# Side-chain changes in a minibinder for PTS ascorbate transporter subunit IIB

The target is PTS ascorbate transporter subunit IIB, from the Terrabacteria group.

Target sequence: MNKLNILFVCGAGLGSSFAAQMSTEDVLNKLGVEAKLDHVDISSAVSMKPDIIITAENFRSQFEKFSLDSSTDIIYLRNIVSKPEIEEKITPVLTAKGVM

Starting binder sequence: SDGNIPKMSVAQLEKKISQLLLDFGNYLYADDEKRARRTYNRLRRYLKQMIKVSDEPQFYRRLYDRANASFAALLKKLAQ

Predicted complex (target, then binder):
């Protein structure tokens, strides 16, 4: 019964992480999936071992410097306000985690 | 370029806003006032157009308000 923990990481966190979080909230509502959403810096996201990290493609090289926990999935978005892209990429992850 | 904002489709505006939001966040993090200001001014123009033409104007209004607050916070930080 625990909600999935999803962390958004886009550097400074305010403008771009908020946009990705708002877009993802709408997608999760459409899919009927509950989750805890928050935004943090890169090192915090790695150490907190969330179920899902959502970030932008341009941060891939920064994330690749870390070893992610085997239970953490990472999603890289090309367009952080694209709900169709978010739905396409998050659906197989949610299915694999058994919440869909 | 920004020269044809009124003629841009919602899809074109969306892609540009995504790019500008990411750049803006990076320049805010780096405390780069000059680049953050230029990106902020561009971002405001695209967001204002999306508020007019999008079927989700409140979503883009919230982004607009957050961008304003973020840039103001940078200026306060740099003035100290």
């Amino acid at each position: 019964m625990n909600k999935l923990n999803i962390l958004f990481v886009c550097g400074a966190g305010l403008g771009s992480s908020f946009a990705a979080q708002m877009s993802t909230e709408d997608v999760l509502n459409k899919l009927g999936v509950e989750a805890k959403l928050d935004h943090v810096d890169i090192s915090s996201a790695v150490s907190m071992k969330p179920d899902i990290i959502i970030t932008a493609e341009n941060f891939r090289s920064q994330f690749e410097k870390f070893s992610l926990d085997s239970s953490t999935d990472i999603i890289y978005l090309r367009n952080i306000v694209s709900k169709p892209e978010i739905e396409e990429k998050i659906t197989p992850v949610l299915t694999a985690k058994g919440v869909m | 370029s920004d020269g044809n904002i009124p003629k841009m489709s919602v899809a074109q505006l969306e892609k540009k806003i995504s790019q500008l939001l990411l750049d803006f966040g990076n320049y805010l993090y780096a405390d780069d006032e000059k680049r953050a200001r230029r990106t902020y001014n561009r971002l405001r123009r695209y967001l204002k157009q999306m508020i007019k033409v999008s079927d989700e104007p409140q979503f883009y209004r919230r982004l607009y308000d957050r961008a304003n607050a973020s840039f103001a916070a940078l200026l306060k930080k740099l003035a100290q």

Every structure and effect described here comes from a computer prediction of the complex, not from a measurement.

## Trial 1: L22F and R66W

The starting binder is the first template, the design that a change must beat. Its L22, in helix 1, rests against target C10, A56 and I80, and its R66, in helix 3, against target F18. Both become aromatic.

The pair is predicted to be very harmful. No reliable binding arrangement emerges, so excess bulk is only a possible cause, and neither change can be singled out.

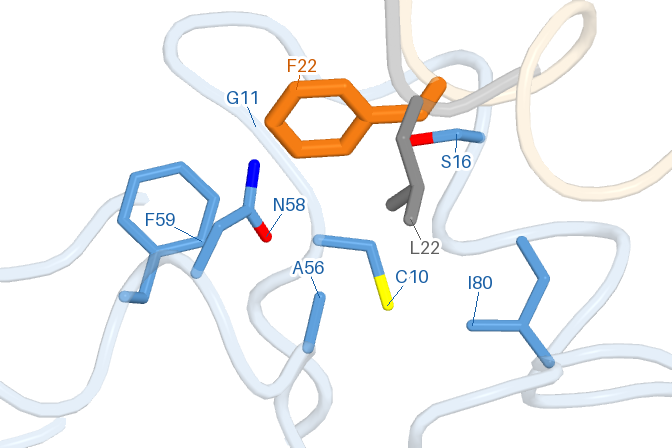
L22F near target C10, A56 and I80, with the old side chain gray, the new one orange and target residues blue. Here and below, any dashes link polar atoms that lie close in one sampled model; the discussion ignores those that don't recur across predictions.

## Trial 2: F59N and Y60V

Two neighboring rings in binder helix 3 give way to smaller side chains. F59 lies against target M22 and V81, while Y60 only grazes target V81.

This variant ranks far lower and cannot be placed on the target with confidence. Polar asparagine is probably a poor partner for this nonpolar patch, although Y60V may contribute too.

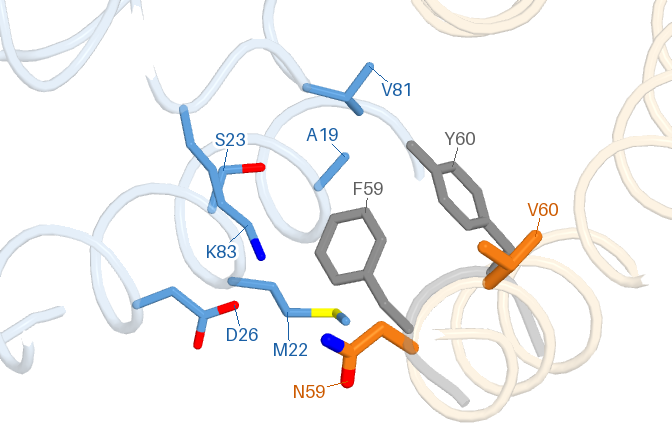
F59N and Y60V near target M22 and V81, with the variant laid onto the earlier design's pose.

## Trial 3: L28P

Binder L28, in helix 1, has no consistent contact with the target. It becomes proline, which restricts the backbone and cannot donate a helical hydrogen bond.

The change comes out ahead in the prediction and enters the template. P28 makes no lasting contact either, but binder L21 now reaches target L14, and binder F24 meets target G13 and L14. The benefit seems indirect, perhaps a shift in how helix 1 sits once the leucine is gone.

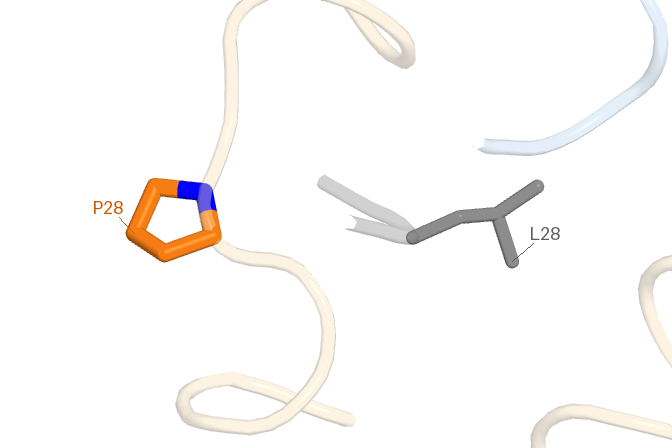
L28P, with the old binder laid onto the new pose and no target residue close enough to draw.

## Trial 4: L21I and F24L

In helix 1, binder L21 touches target L14, S16 and I80, and binder F24 covers target G13 and L14. Both replacements are also hydrophobic.

The predicted effect is negative. I21 trades target L14 for A19, and L24 keeps only target L14. Binder L43 and F71 also lose touch with that leucine. Poorer packing around it may outweigh the gains elsewhere, which include a salt bridge from binder R62 to target D26.

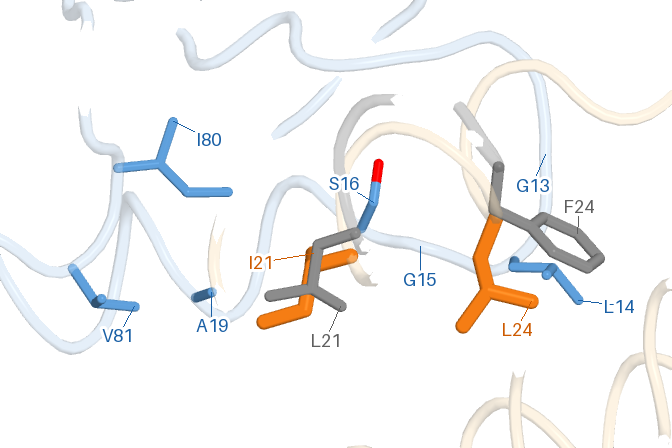
L21I and F24L with target G13, L14, S16, A19 and I80.

## Trial 5: F59M and R66G

Binder F59, here against target M22 and S23, becomes a flexible methionine. Binder R66, which leans on target F18 and hydrogen-bonds to target H39, loses its side chain.

The design falls far behind in the prediction. M59 retains only target M22, G66 has no stable partner, and several contacts with target L14 disappear. Lost packing is a likely cause, and glycine may also loosen helix 3.

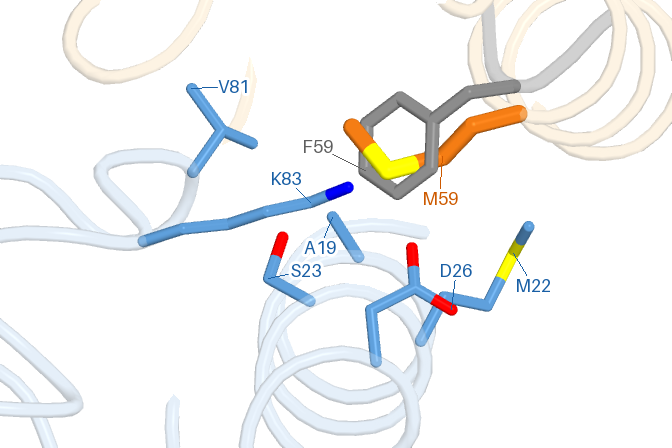
F59M with target M22, S23 and K83.

## Trial 6: E14S and K48E

Binder E14, in helix 1, hydrogen-bonds to target N79 and touches target V81. Binder K48, in helix 2, has no regular target partner. The first is shortened and the second reverses its charge.

Together they are predicted to be helpful, and both join the template. S14 keeps the bond to target N79 without touching V81, E48 stays out of the interface, and binder F59 gains target K83. A small polar residue appears sufficient at position 14, but either change could supply the benefit.

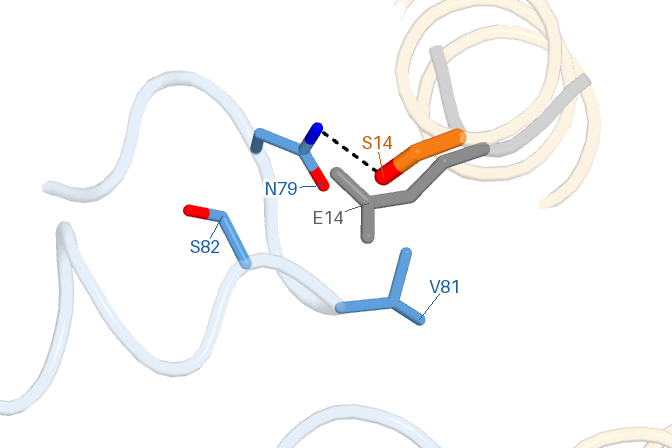
E14S beside target N79, V81 and S82.

## Trial 7: S18D and A67Q

Binder S18, in helix 1, sits against target N79 and hydrogen-bonds to the backbone of target I80. Binder A67, in helix 3, only brushes target L14.

The variant ranks lower than the template. D18 keeps serine's contacts and Q67 adds a hydrogen bond to the backbone of target G15, but contacts elsewhere with target G13, L14 and N58 are lost. Partly burying a charge or accommodating the longer glutamine may cost more than the new contacts return.

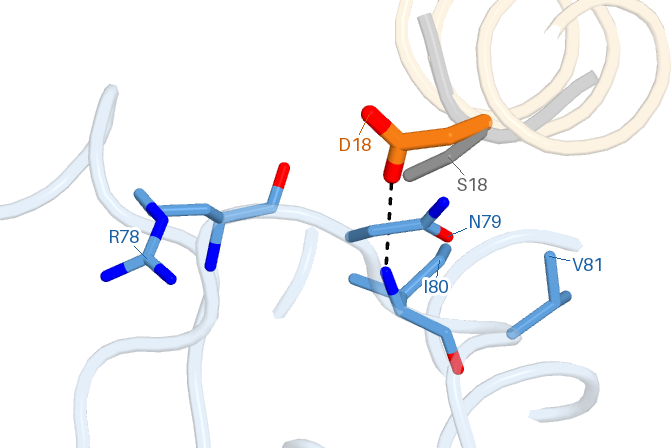
S18D beside target N79 and I80.

## Trial 8: K15S and G25V

Both positions are in binder helix 1. K15 scarcely reaches target N79, while G25 shares a backbone-to-backbone hydrogen bond with target A12.

The changes are predicted to be harmless but bring no gain, so the template stays. S15 remains marginal, and V25 replaces the hydrogen bond with packing on target G11 and target F59. The two kinds of contact may roughly balance.

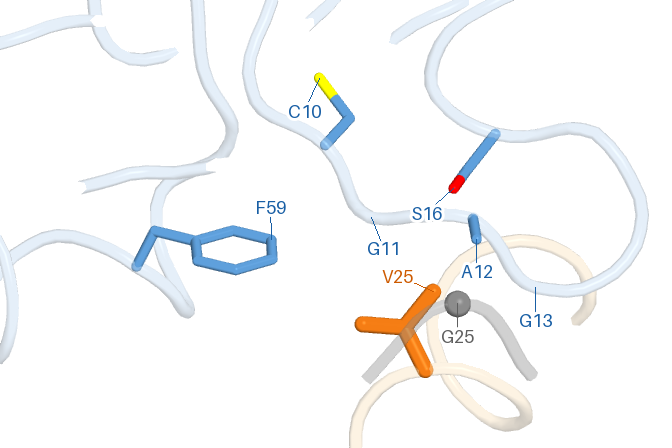
G25V among target G11, A12 and F59.

## Trial 9: F59L

The ring of binder F59 spans target M22, S23 and K83. Leucine keeps the position hydrophobic but is smaller and not flat.

The predicted effect is strongly negative. L59 touches only target M22. Because this change comes alone, it suggests that hydrophobicity is not enough here and that the site needs the reach and shape of the ring.

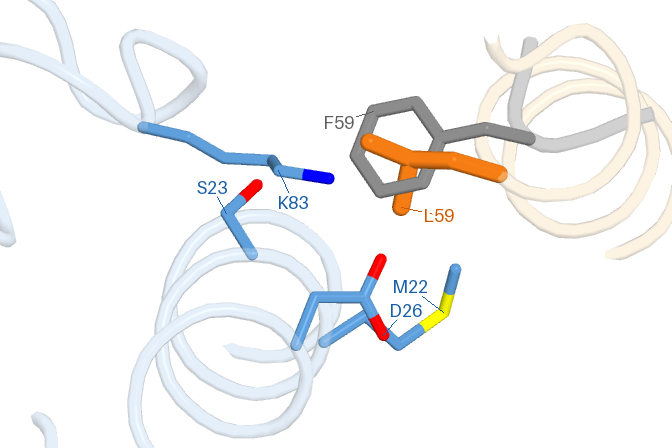
F59L with target M22, S23, D26 and K83.

## Trial 10: S14Q and S18D

Two binder serines change together. S14 hydrogen-bonds to target N79, and S18 touches that same residue while bonding to the backbone of target I80.

This pair comes out far behind in the prediction, with no dependable pose from which to read contacts. S18D has now appeared in two losing variants, which casts suspicion on it without isolating it. Two larger side chains may crowd this target loop.

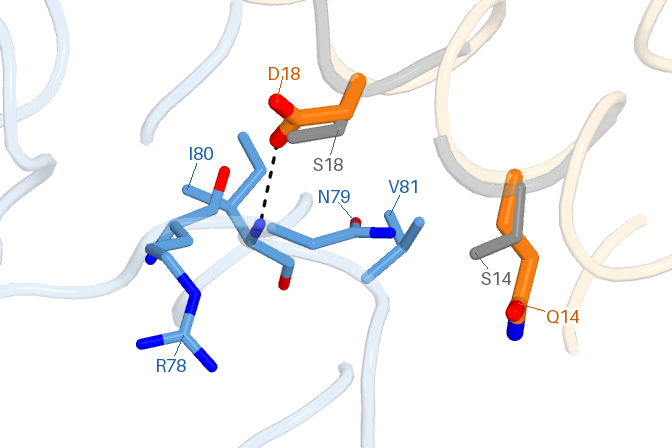
S18D and S14Q near target R78, N79, I80 and V81.

## Trial 11: L22A and F59L

Two hydrophobic binder residues shrink: L22, which lies on target A56 and I80, and F59, which meets target M22, S23 and K83.

The result ranks far lower, and its placement on the target is uncertain. F59L alone is already predicted to be very harmful, so this trial says little about alanine at position 22.

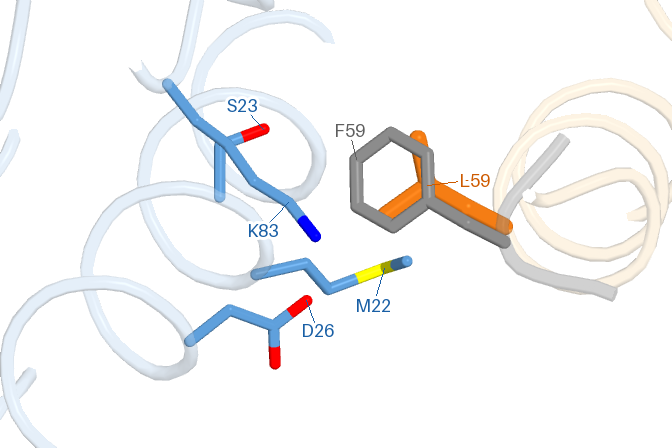
F59L near target M22, S23 and K83.

## Trial 12: F24W

Binder F24 rests on target G13 and L14. Tryptophan offers a larger ring system with a polar NH group.

The change is predicted to be harmful. W24 touches the same two target residues, so the contacts do not explain the loss. The extra ring area finds no additional partner.

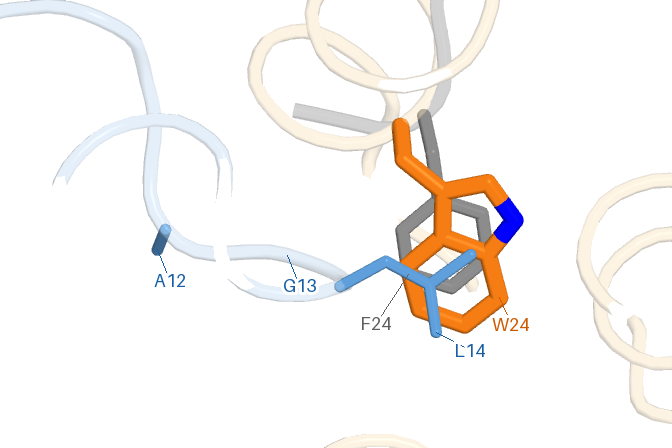
F24W beside target A12, G13 and L14.

## Trial 13: G25N and N26M

In helix 1, binder G25 bonds through its backbone to target A12. Binder N26 hydrogen-bonds to target N58 and touches target F59.

The predicted effect is neutral, and neither change is kept. N25 forms hydrogen bonds to target S16 and the backbone of target C10, A12 and G13, and it touches target G11. M26 holds no steady contact. Gains at one position may cancel losses at the next.

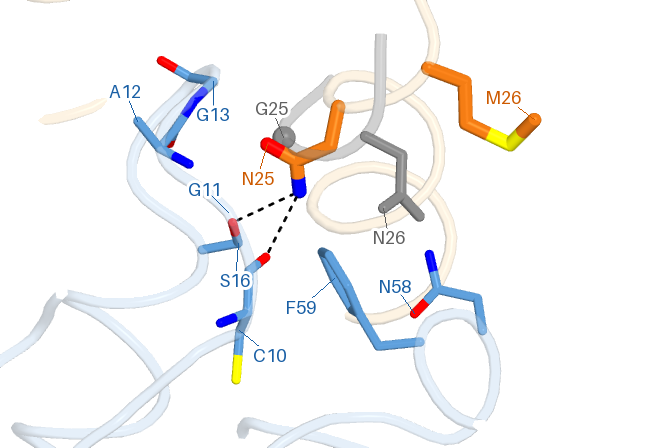
G25N and N26M with target C10, A12, G13, S16, N58 and F59.

## Trial 14: L21R and F59I

Binder L21, against target S16 and I80, becomes a charged residue. Binder F59, against target M22, S23 and K83, becomes a branched aliphatic one.

The variant comes out behind in the prediction and adopts a different pose. R21 forms a salt bridge with target E25, and I59 moves to target G15. The new side chains probably fit the original site poorly, and the salt bridge does not appear to compensate.

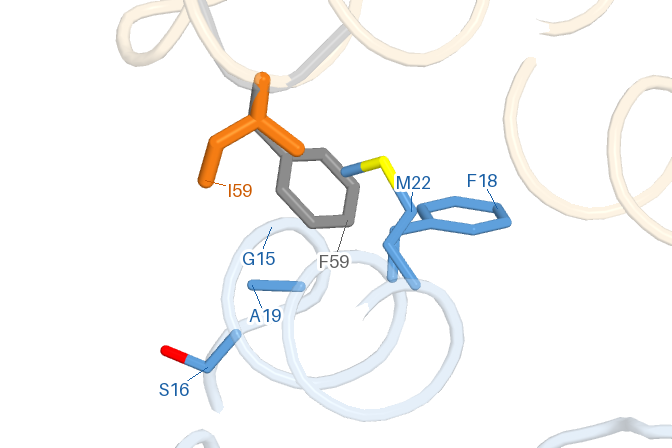
F59I near target G15, F18 and M22, with the old binder laid onto the new pose.

## Trial 15: L22R and S70T

Binder L22 contacts target A56 and I80. Binder S70, in helix 3, hydrogen-bonds to the backbone of target G13 and touches target L14.

The prediction puts this pair far behind. R22 keeps target A56 but loses I80, and T70 keeps target L14 but loses the hydrogen bond. A charge on a nonpolar patch and an added methyl group near the target backbone are both plausible causes.

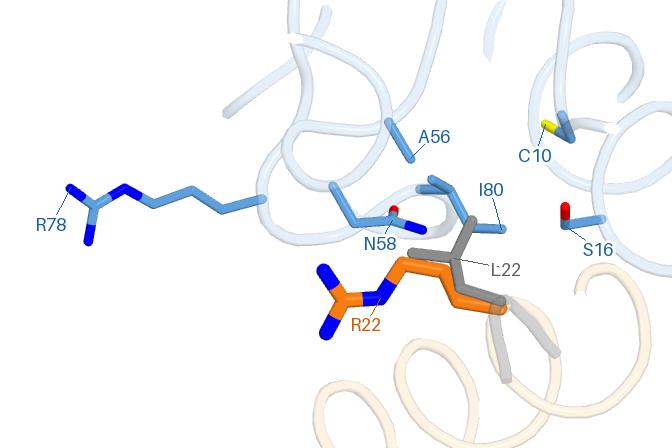
L22R among target C10, A56 and I80.

## Trial 16: K15R and P28M

In helix 1, binder K15 only skims target N79, and binder P28 has no persistent contact. Arginine preserves the positive charge, while methionine restores an ordinary backbone NH.

The predicted effect is positive, and both changes pass into the template. R15 only just reaches target N79, as M28 does target G15. Binder L21 gains a backbone hydrogen bond to target S16 and contact with target F18, and binder L22 gains target C10. Meanwhile binder F24 leaves target G13 and L14, and binder N26 loses its bond to target N58. Helix 1 may settle more favorably, though neither change can take the credit alone.

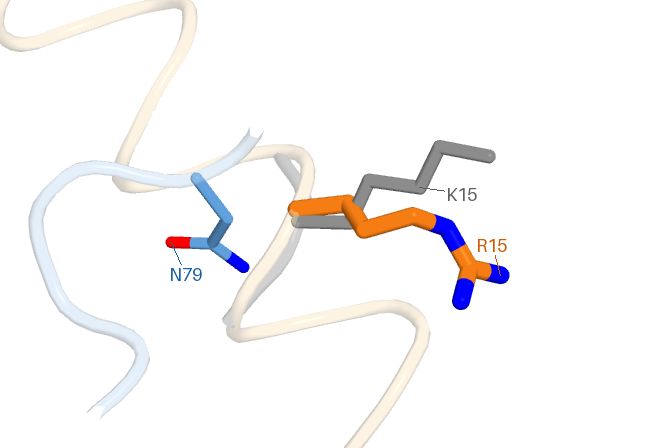
K15R beside target N79.

## Trial 17: Y29R and R66F

Binder Y29, in helix 1, lies over target A12 and G13, and binder R66 runs along target F18 and M22. One position loses a ring and the other gains one.

This design ranks lower. R29 keeps only target A12, while F66 meets target L14, G15 and F18. The bond from binder L21 to target S16 disappears, as does the salt bridge from binder R62 to target D26. The new packing may come at the expense of these polar contacts.

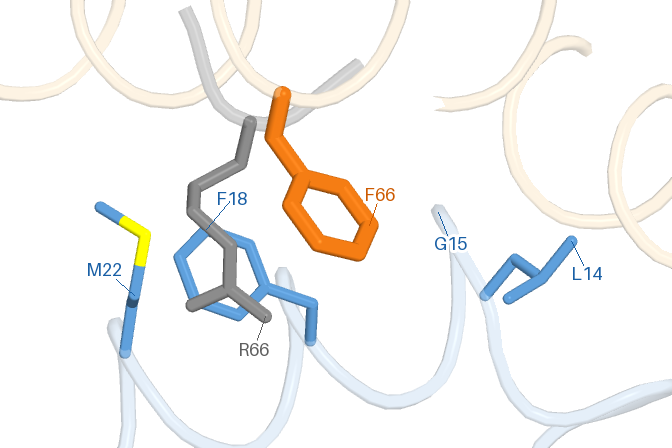
R66F with target L14, G15, F18 and M22.

## Trial 18: S18Y

Binder S18, tucked against target N79 and bonded to the backbone of target I80, becomes a much larger residue that still carries a hydroxyl.

The change is predicted to be very harmful. Y18 spreads over target R78, N79 and I80 but loses the hydrogen bond, and binder L22 comes away from target C10 and A56. The ring probably props helix 1 away from the surface.

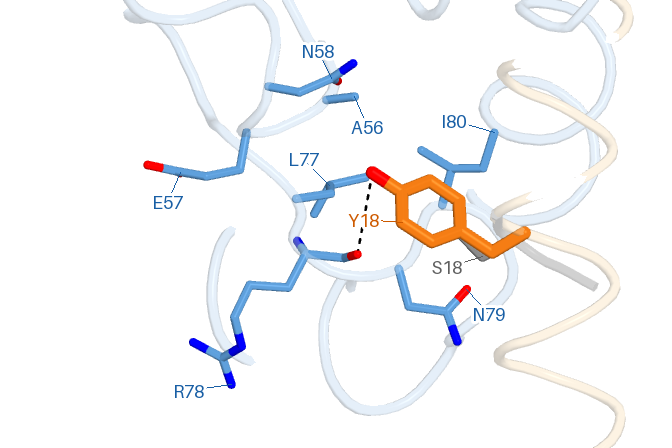
S18Y near target A56, R78, N79 and I80.

## Trial 19: L22F

Binder L22 sits among target C10, A56 and I80. Phenylalanine is now tried without an accompanying change.

It comes out behind in the prediction. F22 leaves those partners for target N58 and target F59, which suggests that the ring does not fit the space leucine occupies.

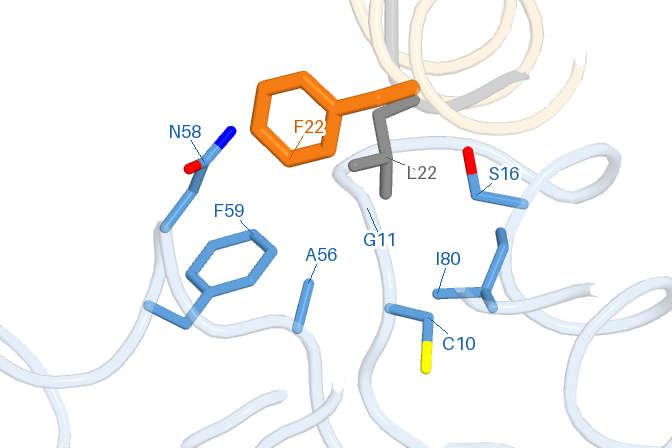
L22F with target C10, A56, N58, F59 and I80.

## The final design and what the target wants

The best design is the template from trial 16. It carries E14S, K15R, L28M and K48E, and ranks far higher than the start in the prediction, with a confidently modelled interface.

Final binder sequence: SDGNIPKMSVAQLSRKISQLLLDFGNYMYADDEKRARRTYNRLRRYLEQMIKVSDEPQFYRRLYDRANASFAALLKKLAQ

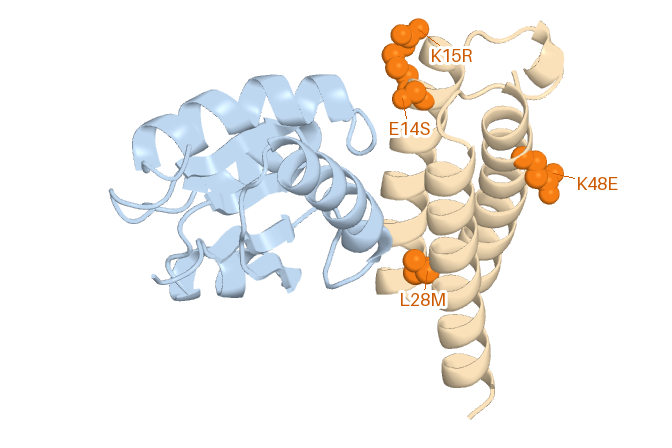
The whole final complex, with the target pale blue, the binder pale orange and side chains that differ from the start as orange spheres.

On binder helix 1, the predictions favor small polar residues facing the target's N79 and I80 loop, where binder S14 and S18 supply hydrogen bonds. They favor leucine at position 21, against target S16, F18 and I80, and at position 22, against target C10, A56 and I80. Binder Y29 covers target A12 and G13.

On helix 3, the clearest preference is phenylalanine at position 59, against target M22, S23 and K83: every variant that replaces it ranks lower. Binder L63 and R66 extend the packing over target F18, A19 and M22. Salt bridges join binder R62 to target D26 and binder loop residue E56 to target K83, although positions 56, 62 and 63 are never varied.

The predictions argue against bulk at binder position 18, and less certainly against negative charge there. They also disfavor phenylalanine at 22, tryptophan at 24 and a smaller side chain at 59. They favor keeping the central side chains while varying peripheral positions such as 14, 15 and 28, where changes appear to help the existing interface settle.